An isoleucine on a helix of the target, the DNA damage-inducible protein DinB from Flavobacteriales, lies beneath three side chains of a 91-residue minibinder.

Target sequence: MNIINHDNYISIYDGIEVVDALQTRIADIKKTLIIVTELEKWDYAYAEEKWTIKEMIQHCIDCERIFSYRAQHIAREDQQILNFFDENAYVVTSNAKDRKPEELIKEWTNLMKATYFQFESFNNEILHKIGKVGDREFSVEKIGYVIAGHSIHHMNVINERYL

Starting binder: SLAAADGDGAGEVLTPQQVKDEAQIQANLARLKGILERLEKATSDGERQALVAEARQLAADVAEHAKSVDPENKALLEQIYKVIQNLIKNN

The two are predicted to dock like this:
Amino acid sequence: MNIINHDNYISIYDGIEVVDALQTRIADIKKTLIIVTELEKWDYAYAEEKWTIKEMIQHCIDCERIFSYRAQHIAREDQQILNFFDENAYVVTSNAKDRKPEELIKEWTNLMKATYFQFESFNNEILHKIGKVGDREFSVEKIGYVIAGHSIHHMNVINERYL
Amino acid sequence: SLAAADGDGAGEVLTPQQVKDEAQIQANLARLKGILERLEKATSDGERQALVAEARQLAADVAEHAKSVDPENKALLEQIYKVIQNLIKNN
């Protein structure tokens, strides 16, 4: 059940505009990744079955693309069904472990900037459009908060469990 | 690098003080890395307690440095401080 996670992702931004959430997280994320780099922790996992930090950042990159696409889909009033994805299968089939940290940082930074411009382009009418992912309804605006909150959640996990 | 710029004030030259501050931040992160590596290898409570004491001193040094740096470096030092506090809590 992901309902609790989505609510947690959104609640940290109470009273904050979605474009501001998407913009300000970028600096916070980069500070965490500076610390990861300087501590040489990119290949570290705190337990055998857990993602390395590289794999976690690859997961964040995959989510950035998928969630941004869901926002676009709903904003454009596409009536096709949005598919679930298997996040573990995506990490397993990724090349994350062999990627350079600077490539991961650069890719995600550029995606986060693109997401910011995407949401900046949405007027209030677009932000309030509702669509479905599986059996759950989301506004375009709520997806923006989920993108920001999910990314910060993973930074918190890194700070608390990996560093 | 700590000062990797991107396009909004990208290419701003660091002042001499900012250069010194970033070098000190890097030095303190190297101290933290050393503490973490030794904690990983520690085999006794005495060794762990000595390393926790080193971490407390590092946290104090980081907190003191945060008082005198620009806002961007202050935010980074505050995040480093939280990492050190979590290390202390967990050991």

That isoleucine, Ile35, meets the binder's helix 3, while helix 1 and an N-terminal loop rest nearby. All structures and outcomes here are computed, not measured. Each variant mutates the working design, the best binder so far.

## Variant 1

Problem: Does the Lys33Met, Leu36Phe variant bind the target more tightly than the starting design?

Solution: No; predicted binding is far weaker. Both original helix 1 residues touch target Leu39, and Lys33 forms a salt bridge with target Glu40. Methionine cannot pair charges, which may matter, but the variant has no reliable pose to inspect.

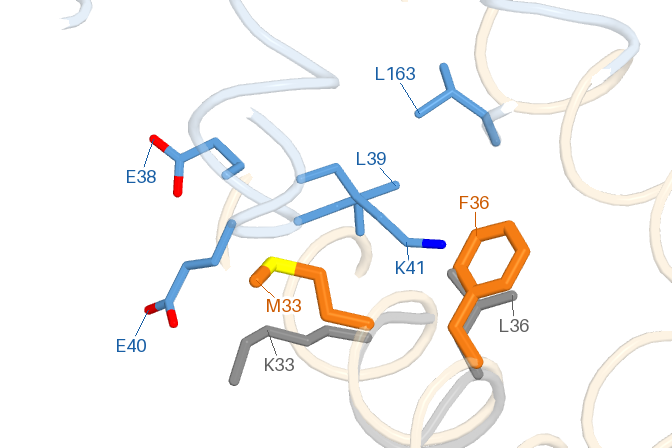
Lys33Met and Leu36Phe overlaid on the earlier pose, with old side chains gray, new ones orange, and target residues, including Leu39 and Glu40, blue. The close-ups each come from a single predicted structure, whose polar contacts are dashed; the text follows the consensus of the predictions, so the two can differ.

## Variant 2

Problem: The Leu32Ile, Lys33Tyr variant and the working design bind about equally. True or false?

Solution: False; the variant is predicted to bind far worse. Its placement is uncertain, but it too gives up the Lys33 charge, and isoleucine may fit target Leu39 less well than leucine does.

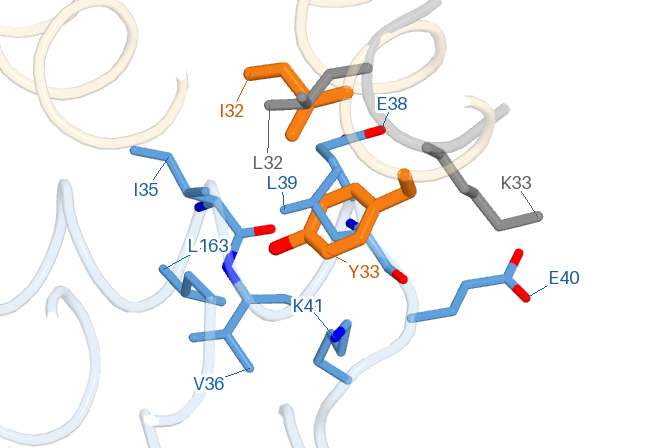
Leu32Ile and Lys33Tyr overlaid near target Leu39 and Glu40.

## Variant 3

Problem: Suppose someone swaps in Asp6Phe and Gln79Leu. Is that an upgrade for binding?

Solution: Yes, a large predicted upgrade, and this becomes the working design. Loop residue 6 trades a salt bridge with target Lys113 for packing against target Lys30 and Ile105. In helix 3, residue 79 loses its hydrogen bond to target Thr32, keeps target Lys31 and Ile35, and reaches Asn159 as well. Either mutation could help by burying more nonpolar surface.

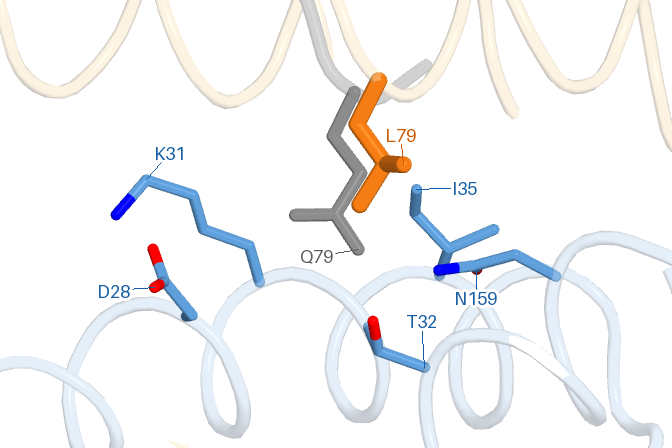
Gln79Leu beside target Lys31, Thr32, Ile35 and Asn159.

## Variant 4

Problem: Do Phe6Asp and Leu76Phe tighten binding?

Solution: No; modelled binding is far weaker. Asp6 finds no steady partner, and its loop neighbours release target Ile105 and Lys30. In helix 3, Phe76 covers target Lys31, Ile34 and Ile35 as leucine does. The contacts suggest a loosened loop, though the ring at 76 may also contribute.

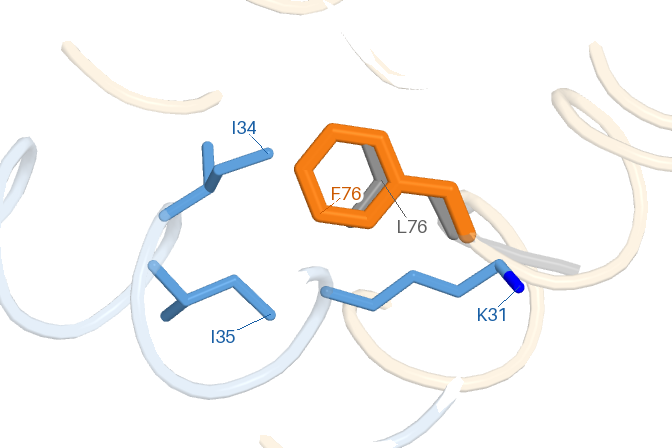
Leu76Phe beside target Lys31, Ile34 and Ile35.

## Variant 5

Problem: Lys33Val with Leu79Asp leaves binding about the same. True or false?

Solution: False; computed binding is far worse, with no dependable pose. Valine cannot form the salt bridge to target Glu40, and aspartate brings a charge where leucine covers target Ile35. Burying that charge would probably be costly.

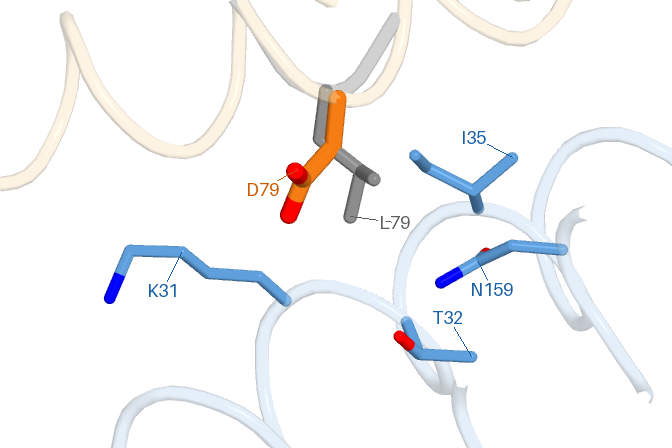
Leu79Asp overlaid near target Lys31, Ile35 and Asn159.

## Variant 6

Problem: Would Ala3Leu and Ala5Ile be an upgrade?

Solution: Yes, a predicted upgrade, and both loop mutations carry forward. Leu3 grazes target Ile34, where alanine has no steady contact. Residue 5 keeps target Ile105 and exchanges target Glu102 for Thr37. Larger nonpolar side chains may seat the loop better, although binder Asp8 loses its salt bridge to target Lys30 in this model.

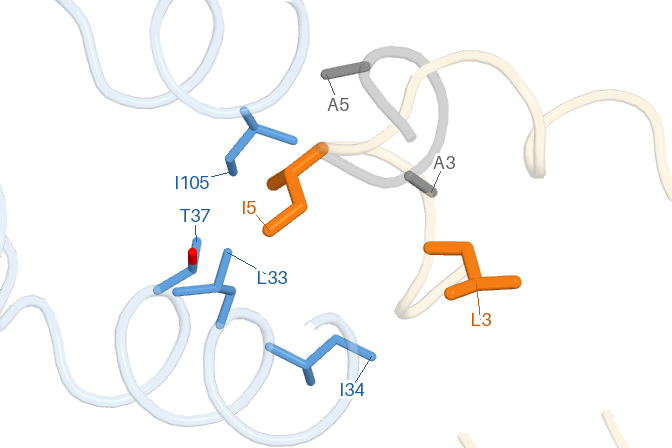
Ala3Leu and Ala5Ile near target Ile34, Thr37 and Ile105, with the old binder overlaid.

## Variant 7

Problem: Does the Leu76Met, Ile80Met variant bind more tightly?

Solution: No; binding is expected to weaken. Met76 keeps leucine's partners, but Met80 only brushes target Ile35, against which isoleucine packs. Flexible methionines may fill this part of the helix 3 interface less snugly.

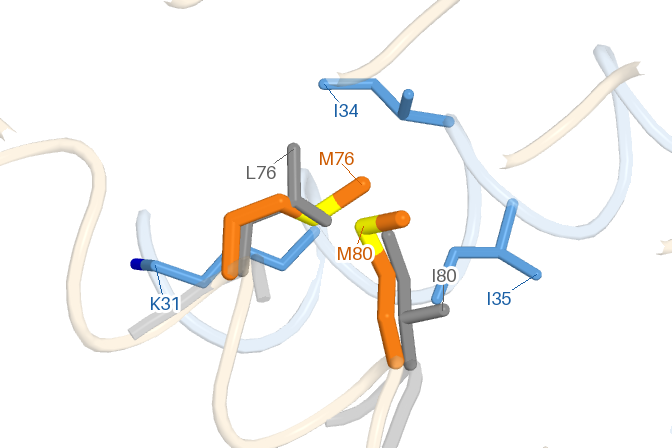
Leu76Met and Ile80Met beside target Lys31, Ile34 and Ile35.

## Variant 8

Problem: The Gln26Lys, Leu36Val variant roughly matches the working design. True or false?

Solution: False; it is predicted to bind better and becomes the working design. In helix 1, Lys26 lies against target Glu38, which glutamine hardly reaches, so opposite charges may help. Val36 leaves target Leu39 and skims target Lys41. Elsewhere, binder Glu40 pairs with that lysine, and binder Asn86 hydrogen-bonds to the backbone of target Glu160.

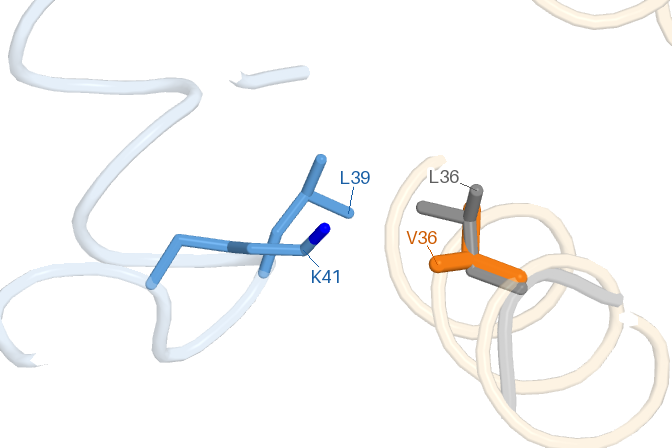
Leu36Val beside target Leu39 and Lys41.

## Variant 9

Problem: Suppose Leu29Val and Ile80Thr go in. Is that an upgrade?

Solution: No, a large predicted downgrade. Residue 29 in helix 1 keeps target Glu38 but shifts from target Ile35 to Leu39, while the smaller, polar Thr80 scarcely reaches Ile35. Uncovering that isoleucine from both helices plausibly explains the loss.

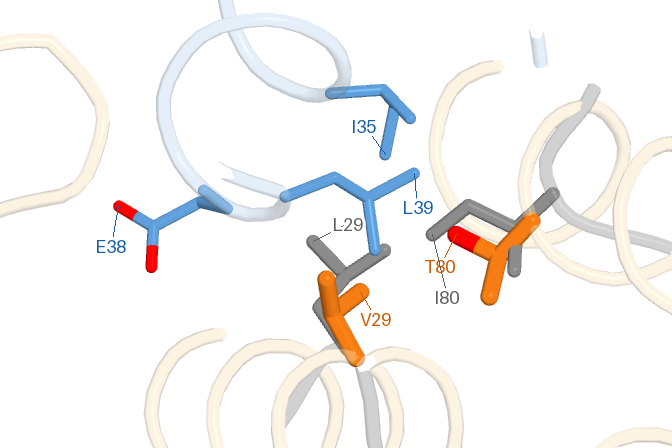
Leu29Val and Ile80Thr beside target Ile35, Glu38 and Leu39.

## Variant 10

Problem: Do Ile5Phe and Ala75Asp give tighter binding?

Solution: No; computed binding is far weaker. Phe5 adds target Lys30, Leu33 and Ile34 to its partners, and Asp75 in helix 3 adds a salt bridge with target Lys31, so the local contacts do not explain the result. Binder Lys26, Leu79 and Asn86 all lose contacts, perhaps reflecting a shifted fit.

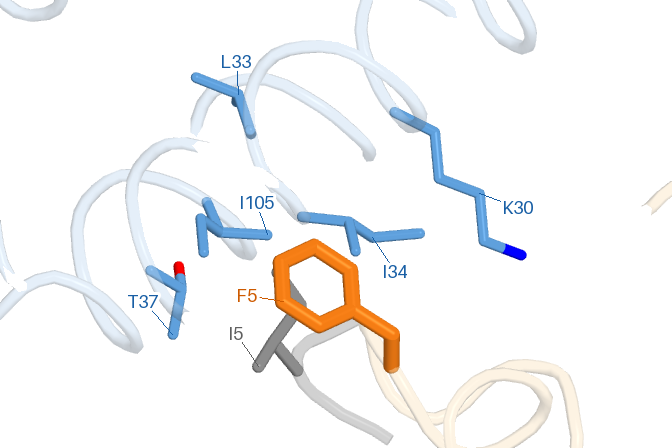
Ile5Phe beside target Lys30, Leu33, Ile34, Thr37 and Ile105.

## Variant 11

Problem: Lys26Asn with Leu29Met makes little difference to binding. True or false?

Solution: False; modelled binding is far worse. Met29 keeps leucine's partners and adds target Leu39, but the short, neutral Asn26 lets go of target Glu38. That loss, along with contacts lost by binder Ile5 and Asn86, may outweigh the added packing.

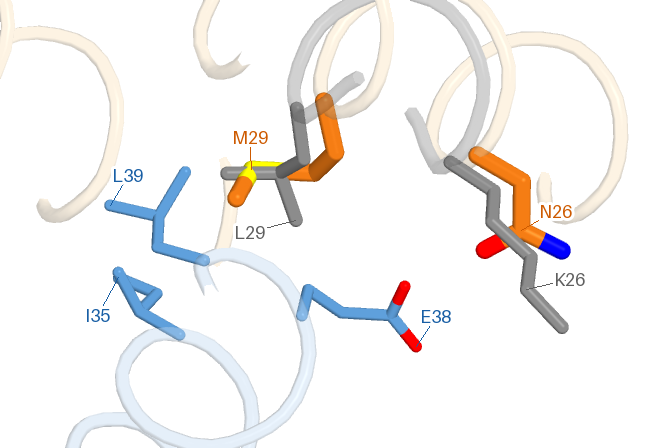
Lys26Asn and Leu29Met near target Ile35, Glu38 and Leu39.

## Variant 12

Problem: Would Leu29Pro and Leu32Pro improve binding?

Solution: No, the prediction is a steep downgrade, with no trustworthy pose. Between them, the leucines cover target Ile35, Glu38 and Leu39. Proline cannot donate a backbone hydrogen bond, so two of them probably disrupt helix 1.

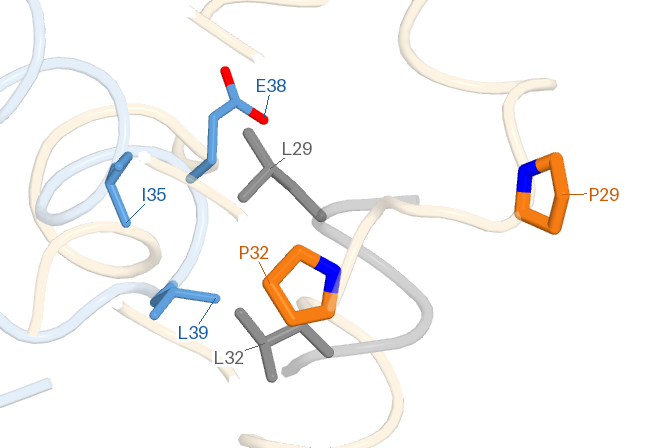
Leu29Pro and Leu32Pro overlaid near target Ile35, Glu38 and Leu39.

## Variant 13

Problem: Does the Leu76Trp, Val83Tyr variant hold the target more tightly?

Solution: No; predicted binding is far weaker. In helix 3, Leu76 sits against target Lys31, Ile34 and Ile35, and Val83 against target Leu163. Large rings may crowd these sites, though the variant's pose is too uncertain to tell.

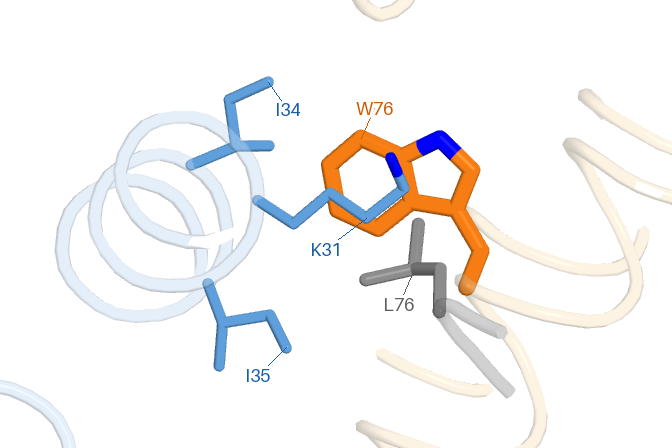
Leu76Trp beside target Lys31, Ile34 and Ile35.

## Variant 14

Problem: The Asp8Tyr, Lys26His variant and the working design bind about equally. True or false?

Solution: False; the variant is expected to bind far worse. Loop residue Asp8 pairs with target Lys30 again in the working design, whereas Tyr8 has no steady partner. His26 hydrogen-bonds to target Glu38 but is mostly uncharged. Weaker charge attraction at both sites may be responsible.

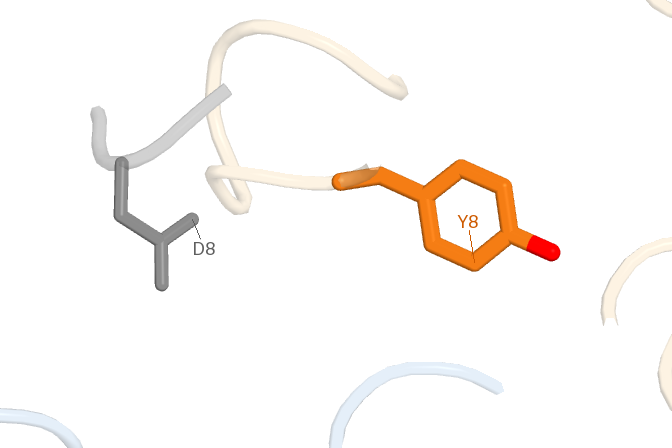
Asp8Tyr, with the old binder overlaid on the new pose.

## Variant 15

Problem: Suppose the binder takes Val36Leu and Glu40Asp. Is that an upgrade?

Solution: No, more of a wash in the prediction, so the working design stays. Leu36 regains target Leu39, while the shorter Asp40 loses the salt bridge to target Lys41. The effects may cancel, or both may be small.

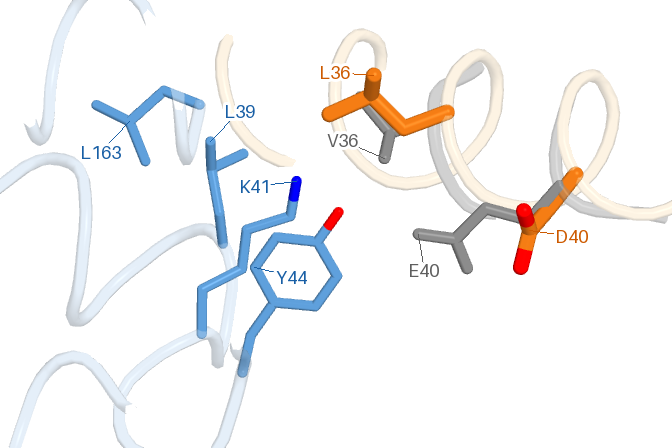
Val36Leu and Glu40Asp near target Leu39 and Lys41.

## Variant 16

Problem: Do Ala75Gly and Ile80Pro strengthen binding?

Solution: No; computed binding is far weaker, and no clear pose emerges. Ala75 normally touches target Lys31, and Ile80 target Ile35. Glycine and proline both disfavor helices, so helix 3 may be destabilized.

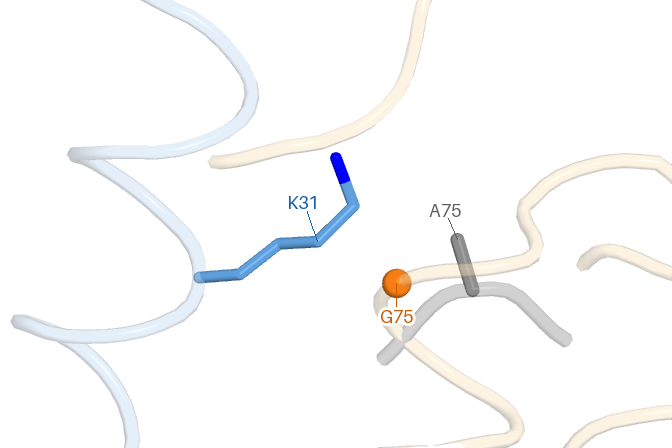
Ala75Gly overlaid near target Lys31.

## Variant 17

Problem: Lys26Asn with Leu76Glu leaves binding about equal. True or false?

Solution: False; predicted binding is far worse, and the binder cannot be placed reliably. Possible causes are the missing positive charge near target Glu38 and a carboxylate where leucine covers target Ile34 and Ile35.

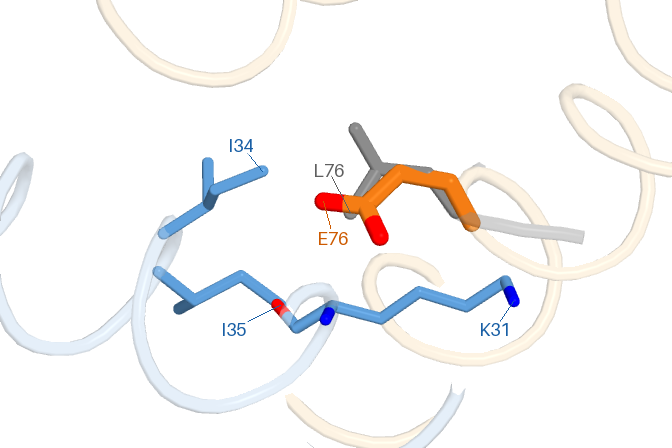
Leu76Glu beside target Lys31, Ile34 and Ile35.

## What the predictions favor

Variant 8 is the best overall and is predicted to bind far better than the start. It carries Ala3Leu, Ala5Ile, Asp6Phe, Gln26Lys, Leu36Val and Gln79Leu.

Final binder: SLLAIFGDGAGEVLTPQQVKDEAQIKANLARLKGIVERLEKATSDGERQALVAEARQLAADVAEHAKSVDPENKALLELIYKVIQNLIKNN

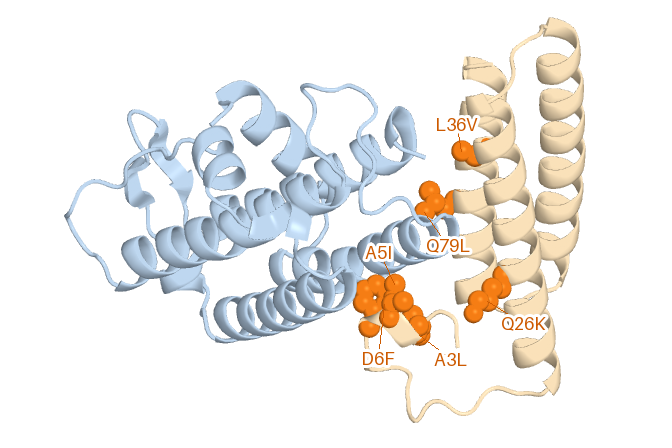
The final complex, with the target pale blue, the binder pale orange and side chains that differ from the start as orange spheres.

Because mutations come in pairs, preferences at single positions are inferences. The predictions favor aliphatic side chains around target Ile35, supplied by binder Leu29, Leu76, Leu79 and Ile80. Alongside them, binder Leu32 covers target Leu39, and binder Val83 covers target Leu163. In the loop, nonpolar Ile5 and Phe6 suit the patch around target Ile105.

At the edges, the predictions favor complementary charges: binder Asp8, Lys26 and Lys33 facing target Lys30, Glu38 and Glu40, respectively. Binder positions 36 and 40 appear more forgiving. The changes to avoid in the binder are acids at 6, 75, 76 or 79, rings at 76 or 83, smaller side chains at 29 or 80, and prolines within the helices.